# Changing a minibinder against a bacterial DUF3127 domain-containing protein

The target, a bacterial DUF3127 domain-containing protein: MEFSGKIIAVLSPKSGVGKATGNEWKAQEYVIESHEQYPKRMCFEVFGGDKIQQFNIQLNEEITVSFDIDARQWQDRWFNSIRAWKVERETTGGLSSPATNVTYTSTPQPSPTNTPEFTQGDANDDLPF

The starting binder: SNLAYAEKFYREEFAKLIKKNPEKLDEEYDYLVYEIEKYAGEYAEAYDEVLERVYKEFKALIQ

All structures and outcomes here are computed rather than measured, so experiments might show different effects.

## Trial 1: Asn2→Tyr + Glu28→Gln + Val33→Glu

Q: The binder's Asn2 (helix 1) rests against target Gln75. On helix 2, Glu28 forms a salt bridge with target Arg83, and Val33 grazes Val17, Gly18 and Trp25. What does replacing all three do?

A: Predicted affinity is lower, so the starting binder remains the parent sequence. Tyr2 still meets Gln75, Gln28 loses the salt bridge, and Glu33 hydrogen-bonds to the target's Lys19 backbone. The cost cannot be assigned to one change.

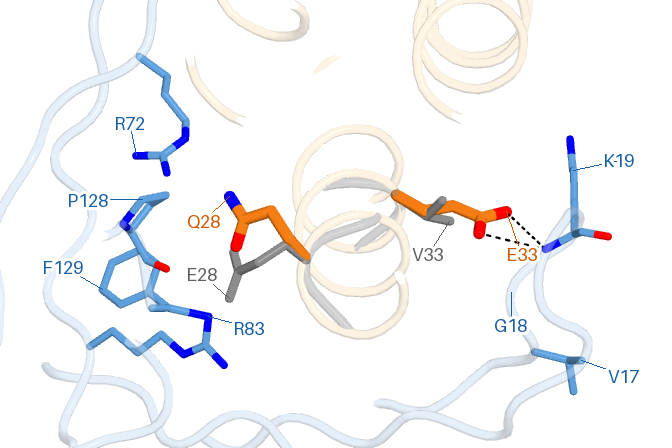
Val33→Glu and Glu28→Gln near target Gly18, Lys19 and Arg83, with the old binder overlaid on the new pose, old side chains gray, new ones orange and target residues blue. These views use one predicted model apiece and draw its polar contacts as dashes; the text goes by what most predictions agree on, which may be fewer bonds.

## Trial 2: Glu23→Ser

Q: The binder's Glu23, on helix 2, has no lasting contact with the target. How does serine compare?

A: The design ranks about the same and is set aside. Ser23 also stays clear of the target, which probably explains the indifference.

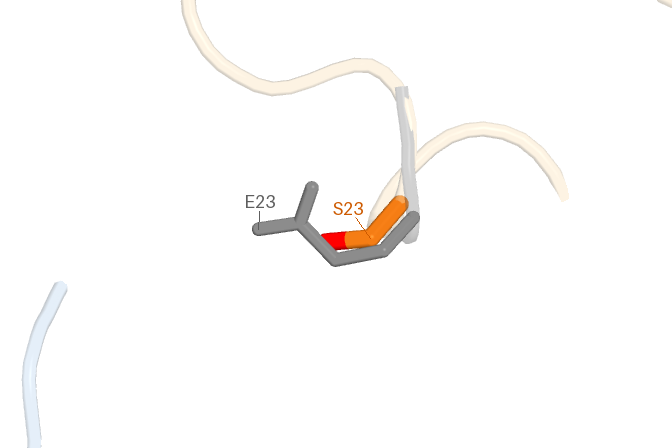
Glu23→Ser, with no target residue near enough to draw.

## Trial 3: Phe9→Met + Val33→Glu + Ala40→Leu

Q: The binder's Phe9 (helix 1) lies against target Arg72. On helix 2, Val33 skims Val17, Gly18 and Trp25, while Ala40 touches Trp74. How does this combination fare?

A: It is predicted to bind more tightly and becomes the parent sequence. Met9 reaches both Arg72 and Trp74, Leu40 spans Trp74 and Gln75, and Glu33 hydrogen-bonds to the Lys19 backbone. Better burial of the target's Trp74 may help, though no change is isolated.

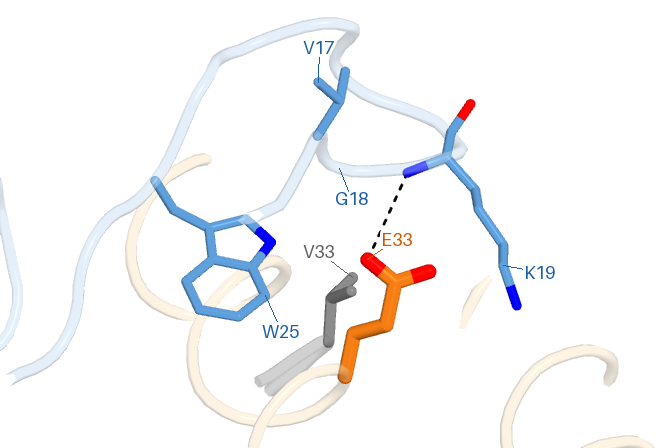
Val33→Glu beside target Val17, Gly18, Lys19 and Trp25.

## Trial 4: Glu28→Asp

Q: The binder's Glu28, on helix 2, pairs with target Arg83. What if this acid is shortened?

A: Predicted affinity is essentially unchanged, and the parent sequence stays. Asp28 no longer engages the target, suggesting that the salt bridge contributes little.

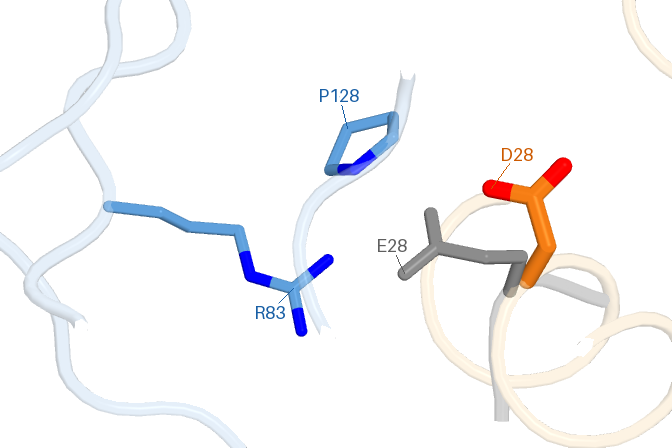
Glu28→Asp near target Arg83 and Pro128.

## Trial 5: Met9→Phe + Lys38→Leu + Tyr43→Ala

Q: The binder's Met9 (helix 1) contacts target Arg72 and Trp74, Lys38 (helix 2) forms salt bridges with Glu29 and Glu45, and Tyr43 (helix 3) brushes Gln75. What follows from changing them together?

A: The result is a poorer predicted binder and is dropped. Phe9 keeps the same partners, Ala43 loses touch, and Leu38 only grazes target Lys14 and Glu45. Leaving the target's acids without their lysine is a plausible, unproven cause.

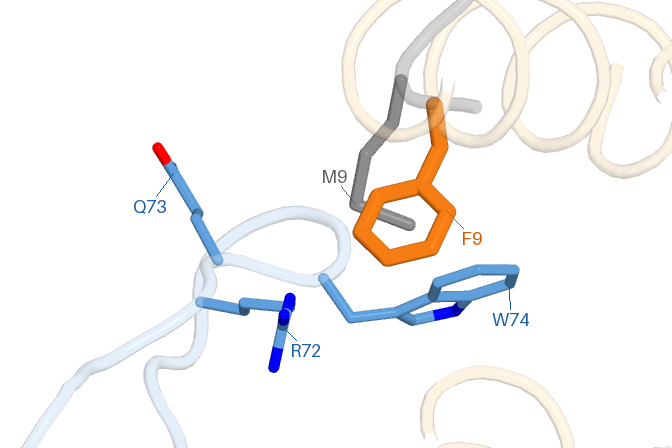
Met9→Phe by target Arg72, Gln73 and Trp74, with the old binder overlaid on the new pose.

## Trial 6: Tyr34→Val

Q: The binder's Tyr34, on helix 2, covers target Trp25, Ala27 and Phe47 and hydrogen-bonds to Glu45. How does valine do here?

A: It ranks about level with the parent sequence, which is retained. Val34 gives up Ala27 and the hydrogen bond but still touches Trp25 and Phe47. Nonpolar contact with those rings may be enough.

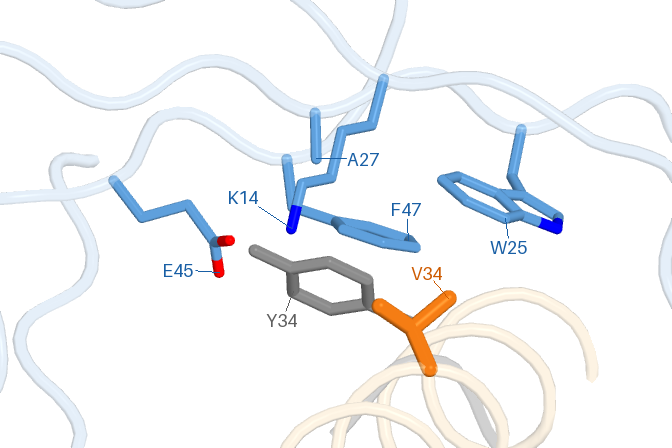
Tyr34→Val among target Trp25, Ala27, Glu45 and Phe47.

## Trial 7: Ala6→Lys + Asp26→Pro + Lys38→Asp

Q: The binder's Ala6 (helix 1) just reaches target Trp74. On helix 2, Asp26 touches Thr21, and Lys38 pairs with Glu29 and Glu45. What do these replacements do?

A: Predicted affinity is far lower, and they are discarded. Lys6 hydrogen-bonds to the target's Gln73 backbone, Pro26 only skims Thr21, and Asp38 pairs with Lys14. An acid near Glu29 and Glu45 is probably repelled, although proline may also disturb the helix.

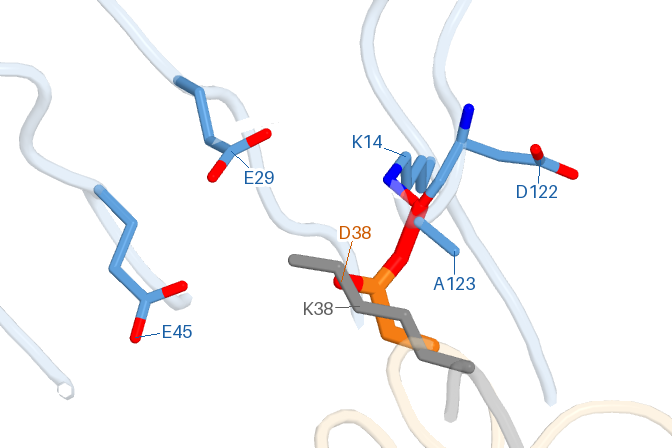
Lys38→Asp near target Lys14, Glu29 and Glu45.

## Trial 8: Tyr31→Glu

Q: The binder's Tyr31, on helix 2, lies against target Glu45, Phe47 and Arg83 and hydrogen-bonds to Glu45 and Ser81. What happens with glutamate?

A: The design is predicted to bind more weakly, so tyrosine stays. Glu31 touches Phe47 and forms a salt bridge with Arg83, but the hydrogen bonds disappear. The new charge pair apparently cannot replace a ring whose hydroxyl has polar partners.

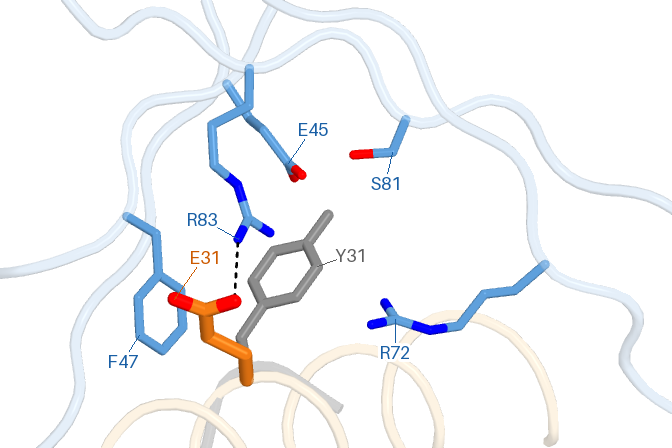
Tyr31→Glu among target Glu45, Phe47, Ser81 and Arg83.

## Trial 9: Glu35→Asp

Q: The binder's Glu35, on helix 2, pairs with target Arg72 and hydrogen-bonds to Trp74, while sitting near the like-charged Glu45. Does its length matter?

A: Predicted affinity hardly moves, and the change is not kept. Asp35 holds the salt bridge, remains near Glu45 and touches Trp74 without the hydrogen bond. Either acid seems to serve Arg72.

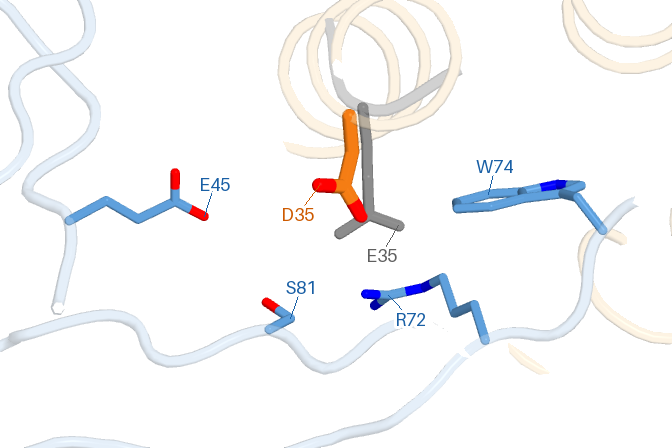
Glu35→Asp near target Glu45, Arg72 and Trp74.

## Trial 10: Asn2→Tyr

Q: The binder's Asn2, at the start of helix 1, touches target Gln75 and hydrogen-bonds to Asp76. What does tyrosine do alone?

A: This design ranks higher and is the new parent sequence. Tyr2 loses the hydrogen bond but lies against both loop residues, probably burying more surface. That hints that trial 1 suffered from its other changes or its different background.

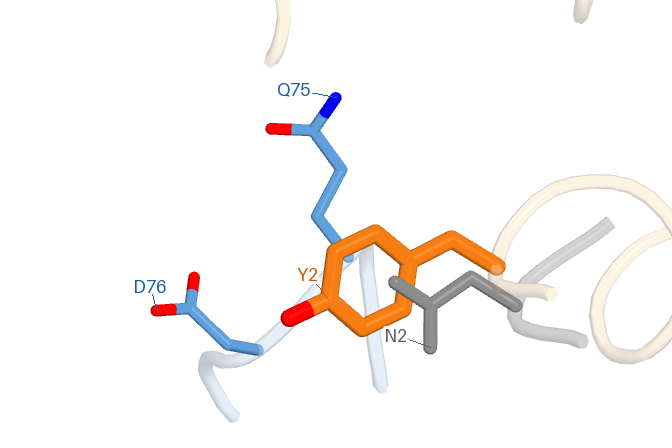
Asn2→Tyr beside target Gln75 and Asp76.

## Trial 11: Tyr39→Asn

Q: The binder's Tyr39, on helix 2, nestles against target Trp74 and Phe79. How does asparagine compare?

A: It makes a much poorer predicted binder and is rejected. Asn39 reaches only Phe79, and the binder's Glu35 also loses Trp74. A small polar side chain likely leaves this aromatic patch poorly covered.

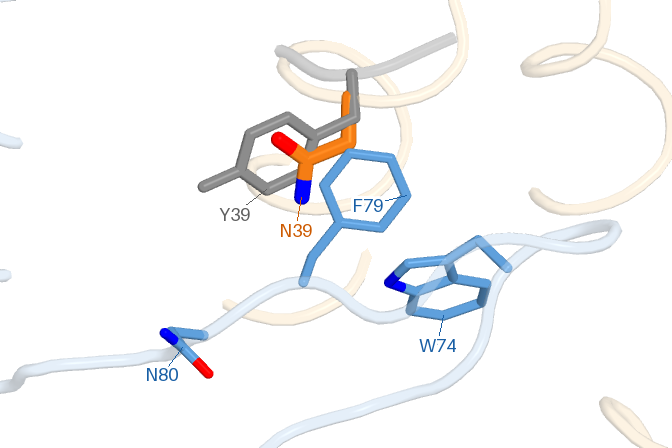
Tyr39→Asn near target Trp74, Phe79 and Asn80.

## Trial 12: Tyr2→Arg + Tyr29→Phe + Glu33→Asp

Q: The binder's Tyr2 (helix 1) covers target Gln75 and Asp76. On helix 2, Tyr29 lies along Gly18, Ala20 and Thr21 and hydrogen-bonds to the Ala20 backbone, while Glu33 bonds to the Lys19 backbone. What is the joint effect?

A: The design ranks far lower, leaving the parent sequence in place. Arg2 forms a salt bridge with Asp76 and Asp33 hydrogen-bonds to Trp25, but Phe29 scarcely reaches the loop. Both backbone bonds are gone, so a looser hold on that loop may contribute.

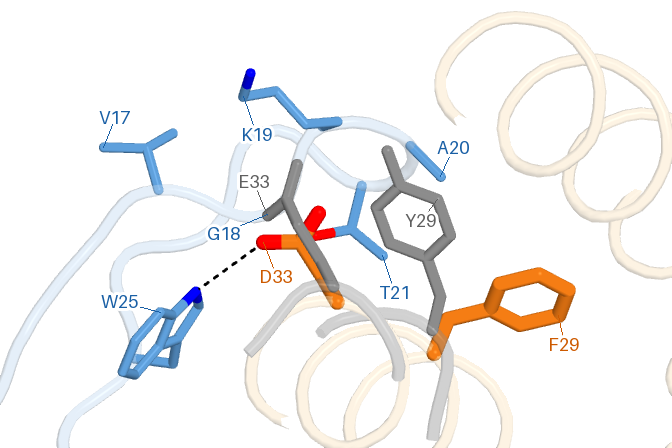
Glu33→Asp and Tyr29→Phe by target Lys19, Ala20, Thr21 and Trp25.

## Trial 13: Tyr2→Asn + Glu33→Val + Leu40→Gly

Q: The binder's Tyr2 (helix 1) meets target Gln75 and Asp76. On helix 2, Glu33 bonds to the Lys19 backbone and Leu40 covers Trp74 and Gln75. What do smaller residues do?

A: Predicted affinity is lower, and none is carried forward. Asn2 loses contact, Val33 leans on target Trp25, and Gly40 only brushes Trp74. Undoing trial 10 probably explains some of this, and glycine may also weaken packing and the helix.

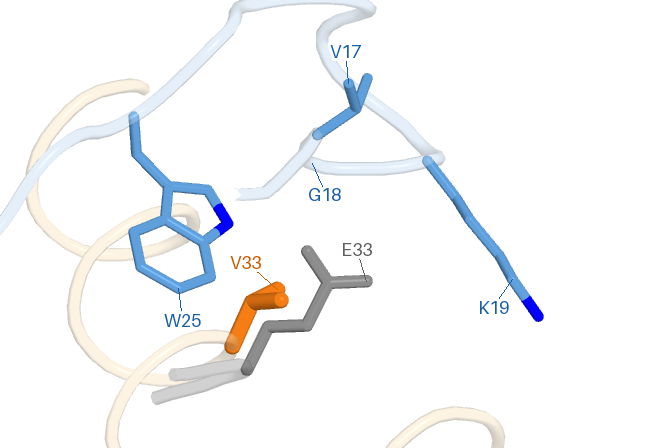
Glu33→Val near target Gly18, Lys19 and Trp25.

## Trial 14: Glu33→Arg + Tyr39→His + Glu52→Gln

Q: On the binder's helix 2, Glu33 bonds to the target's Lys19 backbone and Tyr39 meets Trp74 and Phe79. Glu52 (helix 3) touches Ala20. How do these substitutions fare?

A: The design is predicted to bind much more weakly and is dropped. His39 and Gln52 keep their partners, while Arg33 loses the backbone bond and brings positive charge beside Lys19. Repulsion and histidine's smaller, more polar ring are both possible causes.

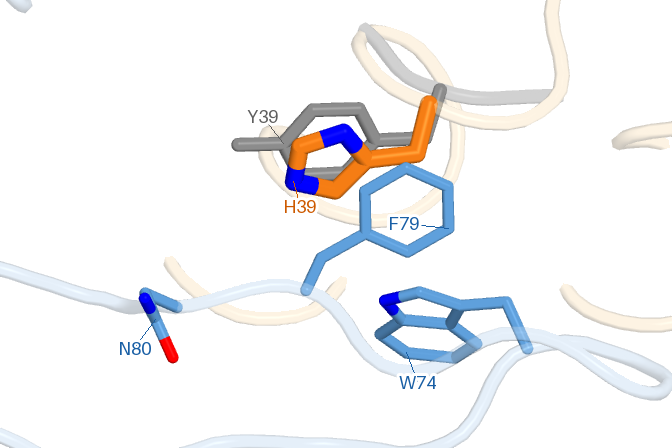
Tyr39→His near target Trp74, Phe79 and Asn80.

## Trial 15: Tyr39→Trp

Q: The binder's Tyr39, on helix 2, sits against target Trp74 and Phe79. What does a larger ring do?

A: Predicted affinity is similar, so the parent sequence keeps tyrosine. Trp39 contacts the same residues. Alongside the asparagine and histidine designs, this suggests that either large aromatic suits the patch.

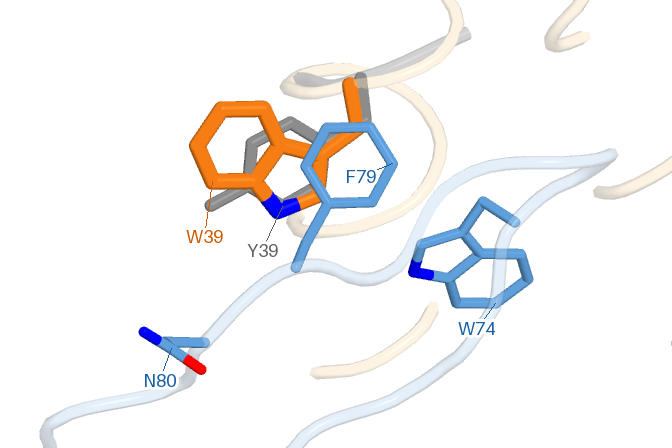
Tyr39→Trp beside target Trp74, Phe79 and Asn80.

## Trial 16: Glu27→Asp + Glu28→Ile + Ile36→Thr

Q: On the binder's helix 2, Glu27 touches target Phe47 and pairs with Lys51 and Arg83, Glu28 also pairs with Arg83, and Ile36 contacts Trp74. What comes of replacing them?

A: This design ranks much lower and is not adopted. Asp27 and Ile28 lose their salt bridges and meet the target's terminal Phe129, while Thr36 still touches Trp74. Since Glu28's bridge seemed dispensable in trial 4, losing Glu27's as well, or adding polarity beside Trp74, may matter more.

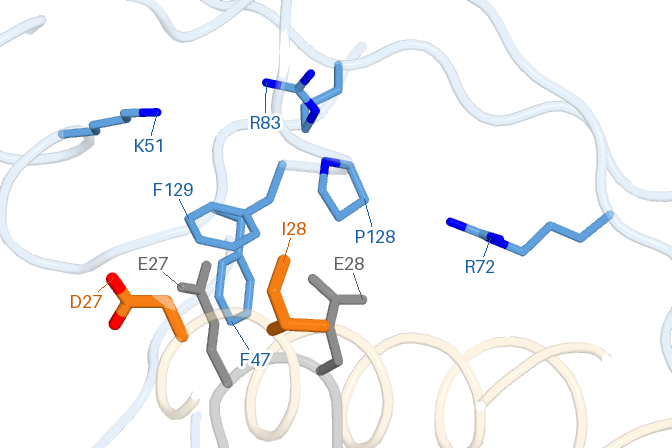
Glu27→Asp and Glu28→Ile near target Phe47, Lys51, Arg83 and Phe129.

## Trial 17: Glu52→Val

Q: The binder's Glu52, on helix 3, rests against target Ala20. How does valine compare?

A: The design is a better predicted binder and becomes the parent sequence. Val52 keeps the Ala20 contact, and a nonpolar side chain plausibly suits alanine's methyl group better than a charge does. Elsewhere, the binder's Glu28 gains a salt bridge with target Arg72, and Glu33 meets Gly18.

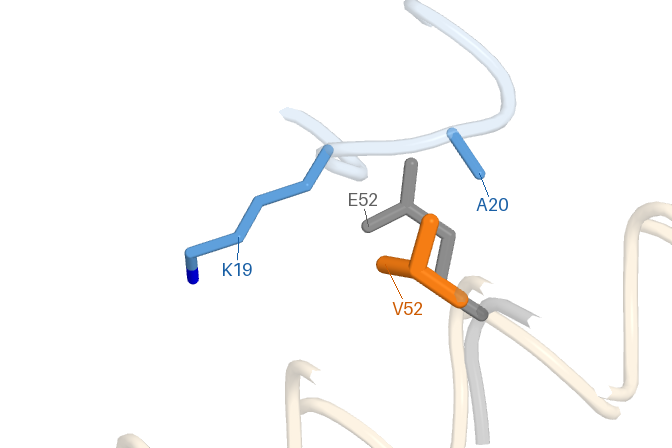
Glu52→Val beside target Lys19 and Ala20.

## The resulting design

The best design overall carries Asn2→Tyr + Phe9→Met + Val33→Glu + Ala40→Leu + Glu52→Val. It ranks far higher than the starting binder, and its interface is predicted with confidence.

Its sequence: SYLAYAEKMYREEFAKLIKKNPEKLDEEYDYLEYEIEKYLGEYAEAYDEVLVRVYKEFKALIQ

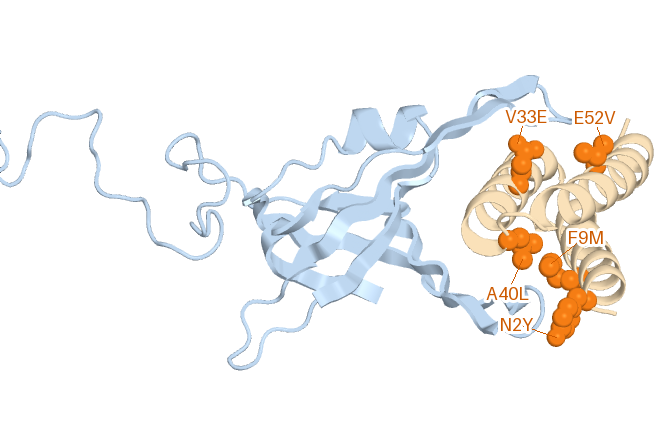
The final complex, with the target pale blue, the binder pale orange and side chains that differ from the start as orange spheres.

## What this target wants from a binder

Helix 2 carries most of the modelled interface. The predictions favor a large aromatic, tyrosine or tryptophan, at binder position 39 against target Trp74 and Phe79, and tyrosine at 31 to reach Glu45, Phe47 and Ser81. They also favor tyrosine at 2 over the target's Gln75 and Asp76, and valine at 52 beside Ala20. Binder position 34 accepts valine or tyrosine, 35 takes either acid, and 23 and 28 tolerate the small changes tried.

Other preferences are less certain because they come from combined changes. The predictions lean toward binder Met9, Ile36 and Leu40 around target Trp74, and Tyr29 and Glu33 bonding to the backbone of the Lys19 and Ala20 loop. They also lean toward binder Lys38 facing target Glu29 and Glu45, and Glu27 facing Arg83.

The models argue against a small polar residue at binder position 39 or glutamate at 31 and, more tentatively, against an acid at 38 or a positive charge at 33.